Rebuilding a two-helix binder, one round at a time

The target is a C_GCAxxG_C_C family protein from Lachnospiraceae, and the sequence used here may be a single domain of it.

Target sequence: MKQSLEEKQTLAMEGLATGKNCGQLVLLAYQEELNLPEELLLSLSAGLIEGLGTLEGTCGALIGANLVLAMKNKGNPMVQVEAAHLFQDFVERCGASICKDLRGIGKEKPLCSCEDCIKEAIALLY

The binder is a 64-residue minibinder that meets the target with two helices.

Starting design: SKSETLEILLAAIAAFDKIIESAKAAKKYNKKNKKLKKAYDKKIRDARYLKNFIRYIYRQIKSQ

A model of the two together, with the target as the first chain:
């Protein structure tokens, strides 16, 4: 049975406490659809932390979502269209795509918290 | 299975090639928007990095 959107988002929020990064949490939320071992999903996404370790990179949740799209439907001829829509929708909902911009580095408050970025990425894949 | 996993990883590499080319086109379409152009530059760079890492993982599994 497929998990609901809310179940996927809840599991991701619980996973934050375990030290997993934003990209890992998005991939694990879709583990049932991907039908791949947890250990492999964690390995593929291990580097998606904090804008690829620099804050200057793309949000790890957004990149993780692209990885879900890439693996979800083997040979999907529309994957680039789906990824383009995902990017556009994420920026519209969250305010940016770059990690430091989302976090509001050098400003009073974030455009989108890490928790909300993860939730929105999961929602856009649903 | 190992074979199924390797097929999925190859498909993901091919998907990232398509995603990268689409992002290059989107960057060009939005060339007057400095913030969005920068965002697409980062997307392209980061997608290339992840693609290469997927290829690395593929090779590690295949060699087992």
């Amino acid at each position: 049975m497929k998990q609901s959107l809310e179940e996927k988002q809840t599991l991701a929020m619980e996973g934050l406490a375990t030290g997993k990064n934003c990209g890992q949490l998005v991939l694990l939320a879709y583990q049932e659809e991907l039908n791949l071992p947890e250990e492999l999903l964690l390995s593929l996404s291990a580097g998606l932390i904090e804008g690829l370790g620099t804050l200057e990179g793309t949000c790890g949740a957004l990149i993780g979502a692209n990885l879900v799209l890439a693996m979800k439907n083997k040979g999907n001829p529309m994957v680039q269209v789906e990824a383009a829509h995902l990017f556009q929708d994420f920026v519209e909902r969250c305010g940016a795509s770059i990690c430091k911009d989302l976090r509001g580095i050098g400003k009073e408050k974030p455009l989108c918290s890490c928790e909300d970025c993860i939730k929105e990425a999961i929602a856009l894949l649903y | 299975s190992k074979s199924e996993t390797l097929e999925i990883l190859l498909a993901a590499i091919a998907a990232f090639d398509k995603i990268i080319e689409s992002a290059k086109a989107a960057k060009k379409y939005n060339k007057k928007n400095k913030k969005l152009k920068k965002a697409y530059d980062k997307k392209i760079r980061d997608a290339r990095y992840l693609k290469n890492f997927i290829r690395y993982i593929y090779r590690q599994i295949k060699s087992q």

The site is mostly greasy. Target residues Leu40, Leu44, Leu62, Ile63, Leu67, Ala70, Met71, Val79, Ala83 and Phe87 form its nonpolar surface, while loops bring in Glu56, Gly57, Thr58 and Lys74. On the binder, helix 1 lays Leu9, Ala12, Ala15, Phe16 and Ile19 along this surface. Helix 2 adds Leu50, Phe53, Ile54 and Ile57, plus two polar residues, Lys42 and Asp46, facing the loops. Structures and outcomes alike are computed: each verdict on binding rests on how the interface looks in a predicted structure, and nothing here has been measured. Each round tries its swaps on the best design so far.

What if polar or smaller residues replace four contacts at once, with Glu7Ala, Ile19Lys, Leu50His and Ile57Arg? The set is predicted to impair binding by a wide margin, so the start stays. Before, Glu7 pairs with the target's Lys74, while Ile19, Leu50 and Ile57 touch Ala83, Leu67 and Leu44. Afterwards the model finds no reliable placement for the binder. Putting polar or charged groups against nonpolar neighbors is a likely part of the problem.

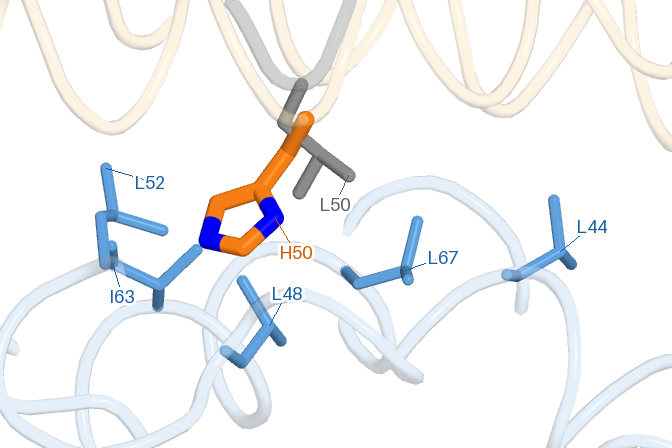
Leu50His, with the old side chain gray, the new one orange and the target's residues, including Leu44, Ile63 and Leu67, blue; the variant is laid onto the earlier design's pose. In every panel, a dashed line is a polar contact in that particular model; a bond that most other predictions lack is treated as absent in the text.

Can helix 1 take a bulky ring at one position and a shorter polar group at another, through Ala11Tyr and Lys18Asn? This pair is predicted to impair binding greatly, and it is dropped. Ala11 sits by the target's Lys74, and Lys18 lies along Val79 and Gln80. Tyr11 may be too large for its spot, but with no dependable pose the two swaps can't be told apart.

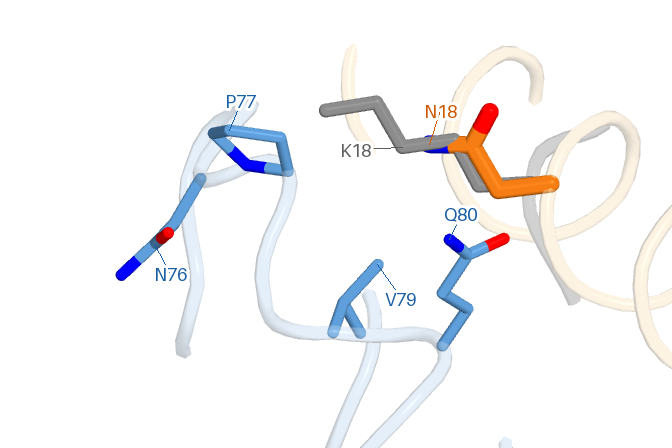
Lys18Asn beside the target's Asn76, Pro77, Val79 and Gln80.

Does a mixed set of Lys18Arg, Ile19Ala, Lys37Phe and Phe53Val fare differently? Binding is again predicted to be impaired severely, and the start remains the best design so far. Ile19 had touched the target's Ala83 and Phe53 its Leu44, while Lys37 had no steady contact to lose. Two of the swaps shrink nonpolar side chains, which may cost contact area, though the uncertain pose leaves the cause open.

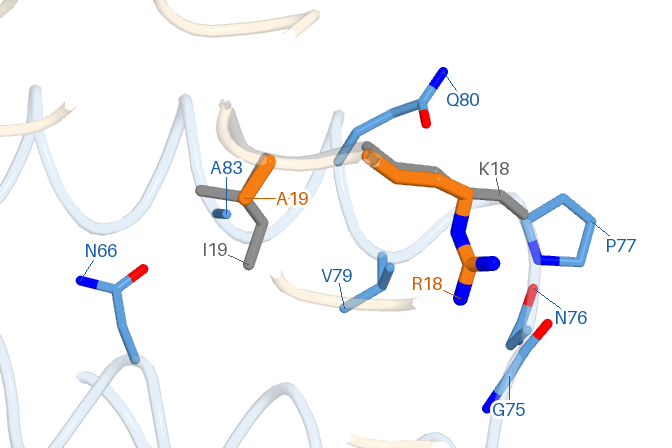
Lys18Arg and Ile19Ala near the target's Asn66, Val79, Gln80 and Ala83.

What happens when helix 2 becomes greasier, with Lys42Val and Ile54Phe? The pair is predicted to impair binding strongly and goes no further. Lys42 had hydrogen-bonded to the backbone of the target's Glu56; Val42 touches Gly57 and Thr58 instead. Phe54 actually gains neighbors, reaching Leu44 and Met71 as well as Leu67. The lost polar link at position 42 may matter more than the added grease, but the swaps came together.

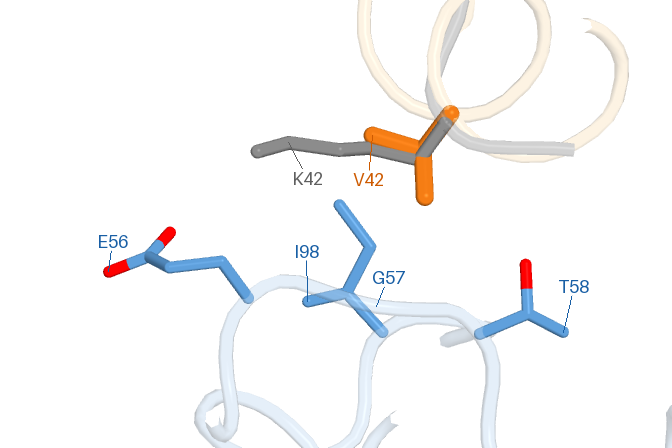
Lys42Val beside the target's Glu56, Gly57, Thr58 and Ile98.

Are near-lookalikes tolerated in the helix 1 core, as in Leu9Met and Phe16Tyr? Even these are predicted to impair binding by a large amount, so neither is kept. Met9 only grazes the target's Leu40 and Leu44, whereas Tyr16 keeps all of Phe16's neighbors: Asn66, Leu67 and Ala70. Elsewhere Tyr40 lets go of Phe87, and Lys42 loses its bond to Glu56. A polar hydroxyl in a mostly nonpolar pocket could be one cost, but the contacts don't settle it.

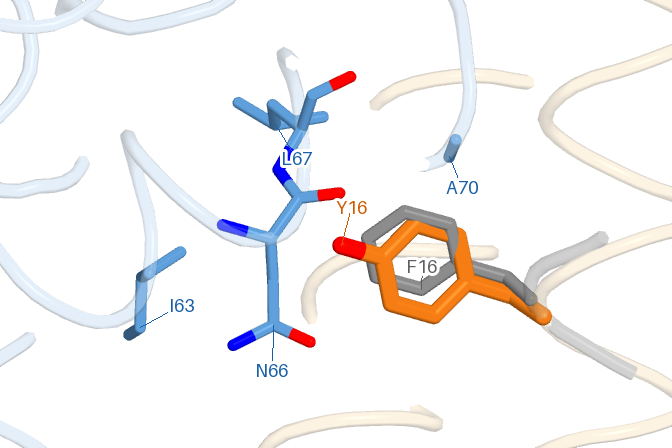
Phe16Tyr facing the target's Ile63, Asn66, Leu67 and Ala70.

Could both helices take smaller side chains, with Ile19Ala and Lys42Thr? The answer is a heavy predicted loss: the pair is expected to impair binding, and the start carries on. Ile19 had rested on the target's Ala83, and Lys42 had reached Glu56 and Ile98. No trustworthy pose remains to show which change does the harm.

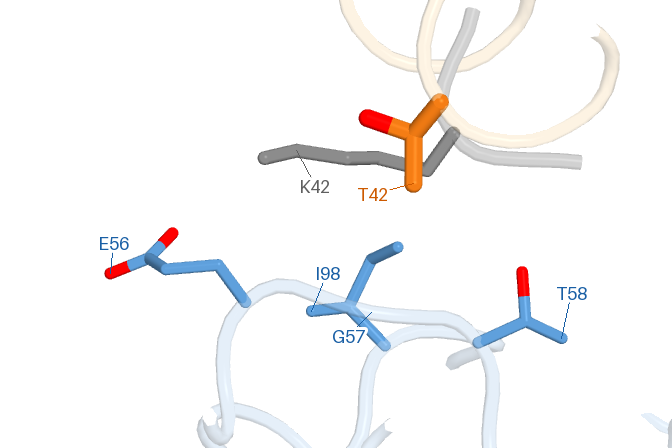
Lys42Thr near the target's Glu56, Gly57, Thr58 and Ile98.

How about two very modest changes on helix 1, Ala12Ser and Ile19Leu? They too are predicted to impair binding greatly, and the design reverts. Ala12 sits against the target's Ala70, and Ile19 against Ala83. Serine adds a polar group and leucine merely rearranges the same atoms, so such a large drop is surprising, and the contacts don't explain it.

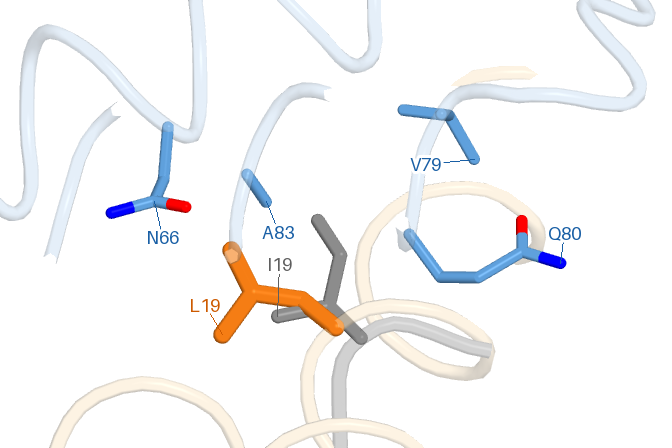
Ile19Leu near the target's Asn66, Val79, Gln80 and Ala83, with the variant laid onto the earlier design's pose.

Do big aromatics fill the same two positions better, with Ala12Trp and Ile19Tyr? Binding is predicted to be badly impaired, and the swaps are discarded. Ala12 is a small residue next to the target's Ala70, so a tryptophan there probably needs more room than the interface offers. The model gives no firm pose to confirm it.

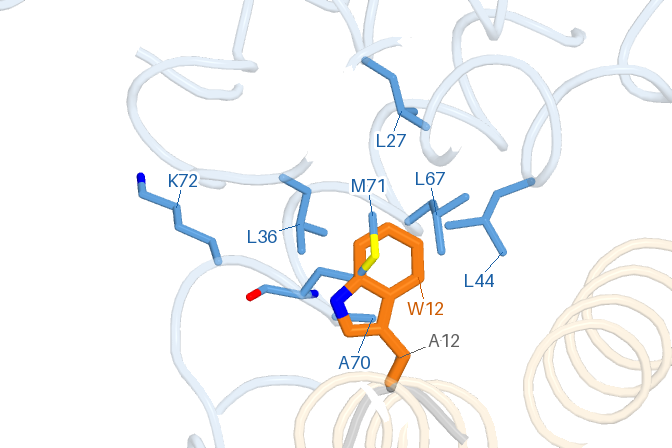
Ala12Trp among target residues including Leu44, Leu67, Ala70 and Met71, with the variant laid onto the earlier design's pose.

Can acidic residues and a larger ring help, through Ile19Glu, Lys35Glu, Asp46Glu and Leu50Phe? This round is predicted to impair binding severely, leaving the start in place. Asp46 had hydrogen-bonded to the target's Thr58, to both its side chain and its backbone, and had also touched Leu52 and Ile63. Glu46 keeps the charge but is longer, while Glu19 puts a charge where a nonpolar residue met Ala83. The latter is a plausible cost, though four changes blur the picture.

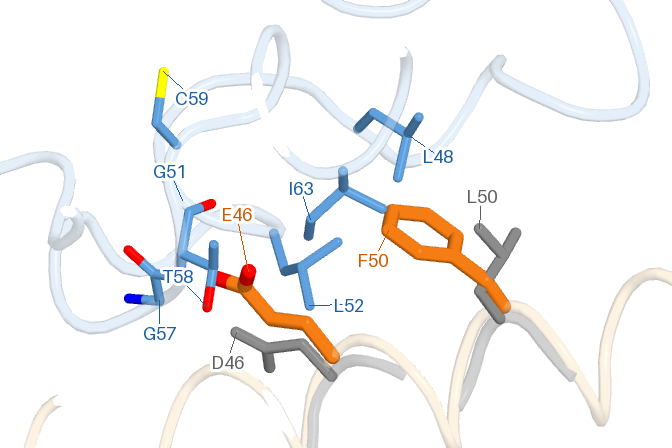
Asp46Glu and Leu50Phe near target residues including Leu52, Gly57, Thr58 and Ile63, with the variant laid onto the earlier design's pose.

What if position 46 turns greasy while position 42 turns acidic, in the set Leu9Phe, Lys42Glu, Asp46Leu and Ile54Phe? It is predicted to impair binding by a wide margin and is not carried forward. Lys42 had neighbored the target's Glu56, so Glu42 probably sets two negative charges near each other. Leu46 also cannot make Asp46's side-chain hydrogen bonds to Thr58.

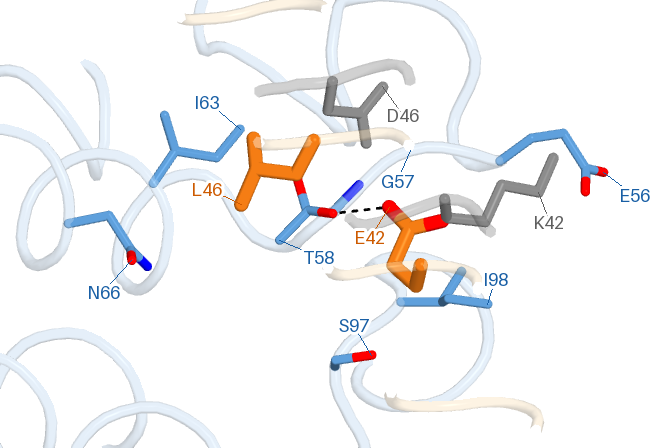
Asp46Leu and Lys42Glu near target residues including Glu56, Thr58, Ile63 and Ile98.

Does trimming several contacts at once work, with Ile19Ala, Ser22Ala, Lys42Val and Ile57Val? The combination is predicted to impair binding strongly, and the start still stands. Ala22 and Val57 keep their target neighbors, Gln80 and Leu44. Ala19, however, only brushes Gln80 and Ala83, and Val42 no longer bonds to Glu56. Less nonpolar surface at position 19 may contribute, alongside the missing polar contact.

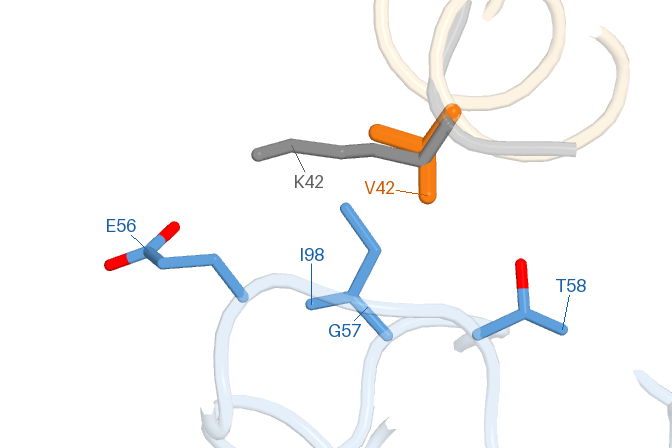
Lys42Val beside the target's Glu56, Gly57, Thr58 and Ile98.

What do a smaller residue on helix 1 and a polar one on helix 2 do, with Ala11Gly and Leu50Thr? Together they are predicted to improve binding, and this becomes the best design so far. Gly11 gives up the contact with the target's Lys74 and just grazes Ala70. Thr50 keeps Leu67 and adds Ile63. Threonine is compact and still carries a methyl group, which may suit this spot, but neither swap is tested alone.

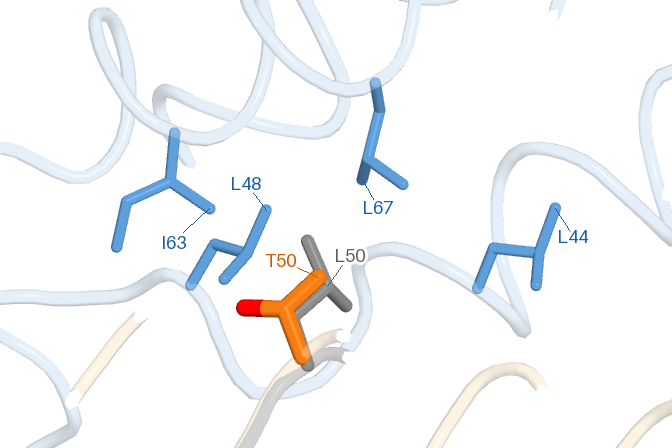
Leu50Thr near the target's Leu44, Leu48, Ile63 and Leu67.

With those two swaps in place, can the interface take Leu9Phe and Ile57Arg? The pair is predicted to impair binding greatly, so the best design so far is unchanged. Phe9 holds Leu44 and gains Leu40, and Arg57 makes a hydrogen bond to the target's Ser43. Yet Arg57 no longer rests on Leu44, Glu7 loses Lys74, and Thr50 loses Ile63. Trading a nonpolar contact for a charged side chain is a likely cost.

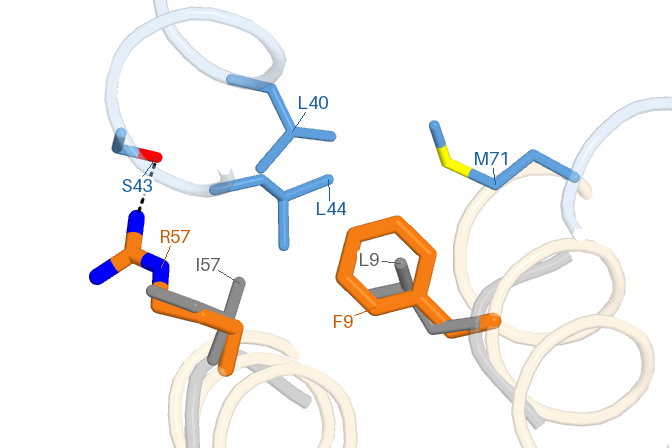
Ile57Arg and Leu9Phe around the target's Leu40, Ser43, Leu44 and Met71.

Would aromatic rings serve better than lysines, through Lys18Tyr and Lys43His? This pair is predicted to improve binding, and both are carried forward. Tyr18 keeps the target's Val79 and Gln80 and adds Pro77, while His43 stays against Phe87. Ser22 also gains a hydrogen bond to Gln80's backbone, though Glu7's salt bridge to Lys74 disappears. Tyrosine's broad ring probably helps against this mixed surface, but the credit is shared.

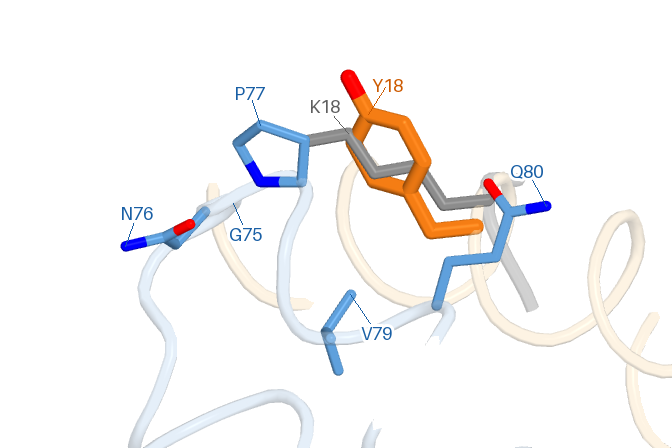
Lys18Tyr beside the target's Gly75, Asn76, Pro77, Val79 and Gln80.

Can the improved design absorb Gly11Ala, Phe16Gly, His43Arg and Asp46Arg? Binding is predicted to be severely impaired, and all four are rejected. Gly11 had shared a backbone-to-backbone hydrogen bond with the target's Gly75, and Phe16 had covered Asn66, Leu67 and Ala70. Glycine has no side chain to cover them, which is a likely loss, while Arg46 reverses the charge beside Thr58.

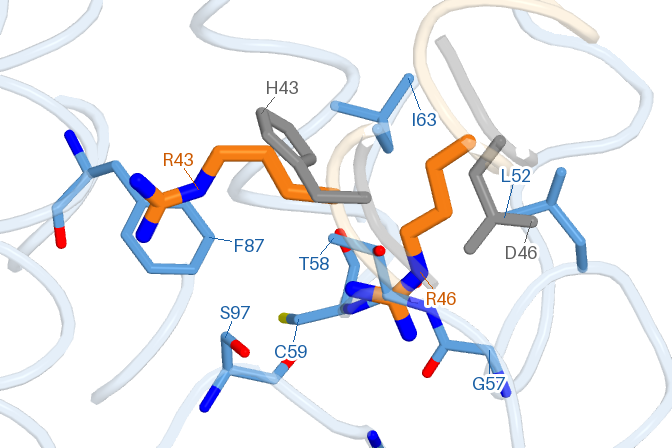
His43Arg and Asp46Arg near target residues including Leu52, Thr58, Ile63 and Phe87, with the variant laid onto the earlier design's pose.

Is there room for more bulk on helix 1, and for a different positive charge on helix 2, with Ala15Leu and Lys42Arg? The pair is predicted to impair binding, plainly though less drastically than many others, and it is left out. Leu15 gains the target's Leu69 and Gln80, and Arg42 forms a salt bridge with Glu56. But Tyr18 loses Pro77 and Val79, and Ala12 loses Met71. The larger Leu15 may be crowding its neighbors.

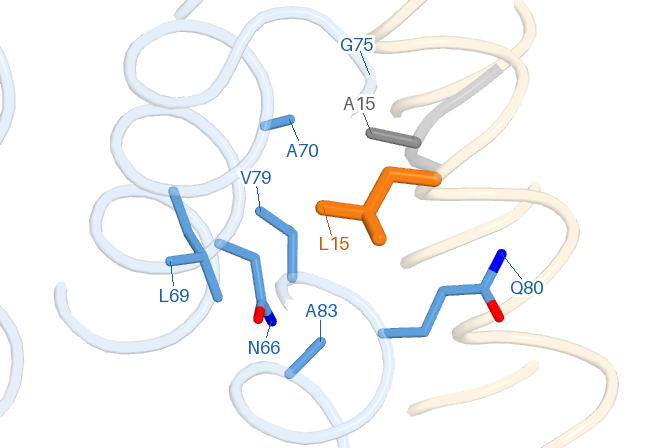
Ala15Leu among target residues including Asn66, Leu69, Ala70, Val79 and Gln80.

Does the design tolerate Thr5Val, Ala12Gln, Tyr18Phe and Asp46Pro? This set is predicted to impair binding very strongly, and the best design so far holds. Asp46 had still been bonded to the target's Thr58, and proline is a poor fit inside a helix, so that swap is a strong suspect. Whether Tyr18 needs its hydroxyl can't be read from this mixture.

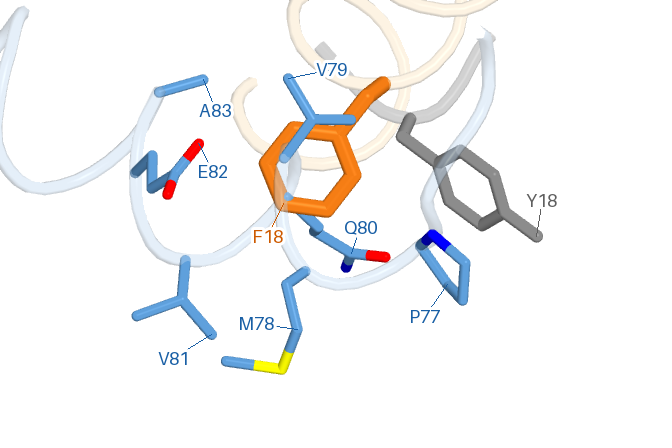
Tyr18Phe near target residues including Pro77, Val79, Gln80 and Ala83, with the variant laid onto the earlier design's pose.

What of Ile8Thr, Ala14Ile, Lys42Thr and Phe53Val together? They are predicted to improve binding, and all four are kept. Thr8 swaps the target's Leu36 for Lys74 while holding Met71, Ile14 now rests firmly on Gly75, and Val53 stays on Leu44. Thr42 gives up the Glu56 bond but touches Gly57 and Ile98. The gain may come partly from Ile14's added nonpolar surface, though no swap is isolated.

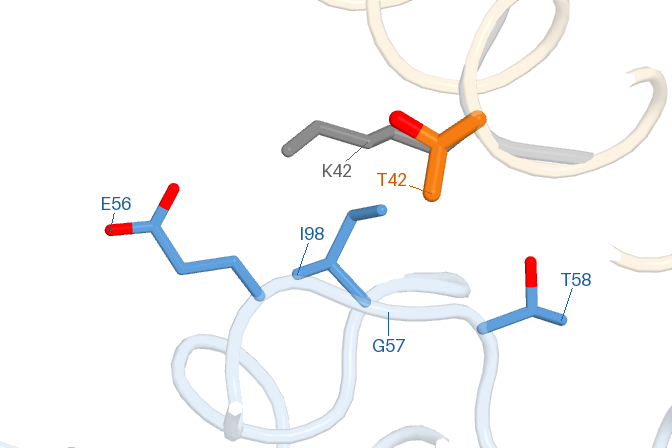
Lys42Thr beside the target's Glu56, Gly57, Thr58 and Ile98.

That last set completes the overall best design. It carries Ile8Thr, Ala11Gly, Ala14Ile, Lys18Tyr, Lys42Thr, Lys43His, Leu50Thr and Phe53Val, and it is predicted to bind far better than the start, with a confidently modelled interface.

Final design: SKSETLETLLGAIIAFDYIIESAKAAKKYNKKNKKLKKAYDTHIRDARYTKNVIRYIYRQIKSQ

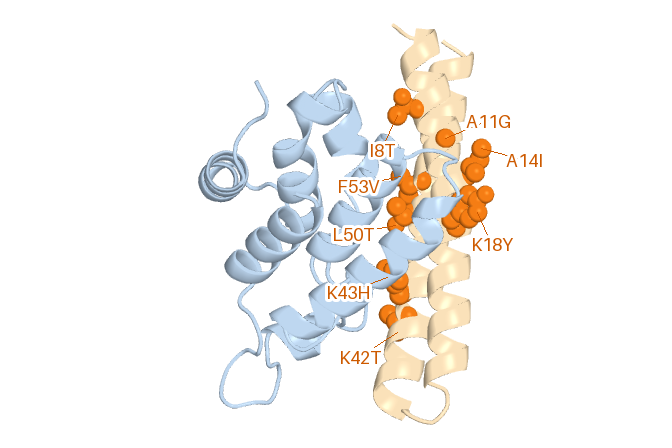
The whole final complex, with the target pale blue, the binder pale orange, and the side chains that differ from the start shown as orange spheres.

So what does this target want from a binder? The predictions favor a nonpolar stripe on helix 1: Leu9 against Leu44, Phe16 over Asn66, Leu67 and Ala70, and Ile19 by Val79 and Ala83. Every replacement tried at these three positions sits in a design that fares far worse, though always alongside other swaps. Small residues are favored at positions 12 and 15, where alanines meet Ala70, and larger ones come with losses. Tyrosine looks good at position 18, along Pro77, Val79 and Gln80.

On helix 2, the predictions favor keeping Asp46, whose side chain bonds to Thr58; glutamate, leucine, arginine and proline all appear only in far weaker designs. Ile54 and Ile57 are best left nonpolar, facing Leu44 and Leu67, and compact Thr50 and Val53 fit beside them. Val53 also appears in a failed set, so its partners matter. Position 42 is less settled: threonine appears in both a failed set and the final design, so the Glu56 bond seems dispensable in the right company. What to avoid, on these predictions, is charge against the leucine-rich surface, bulk at the alanines, and the loss of Asp46.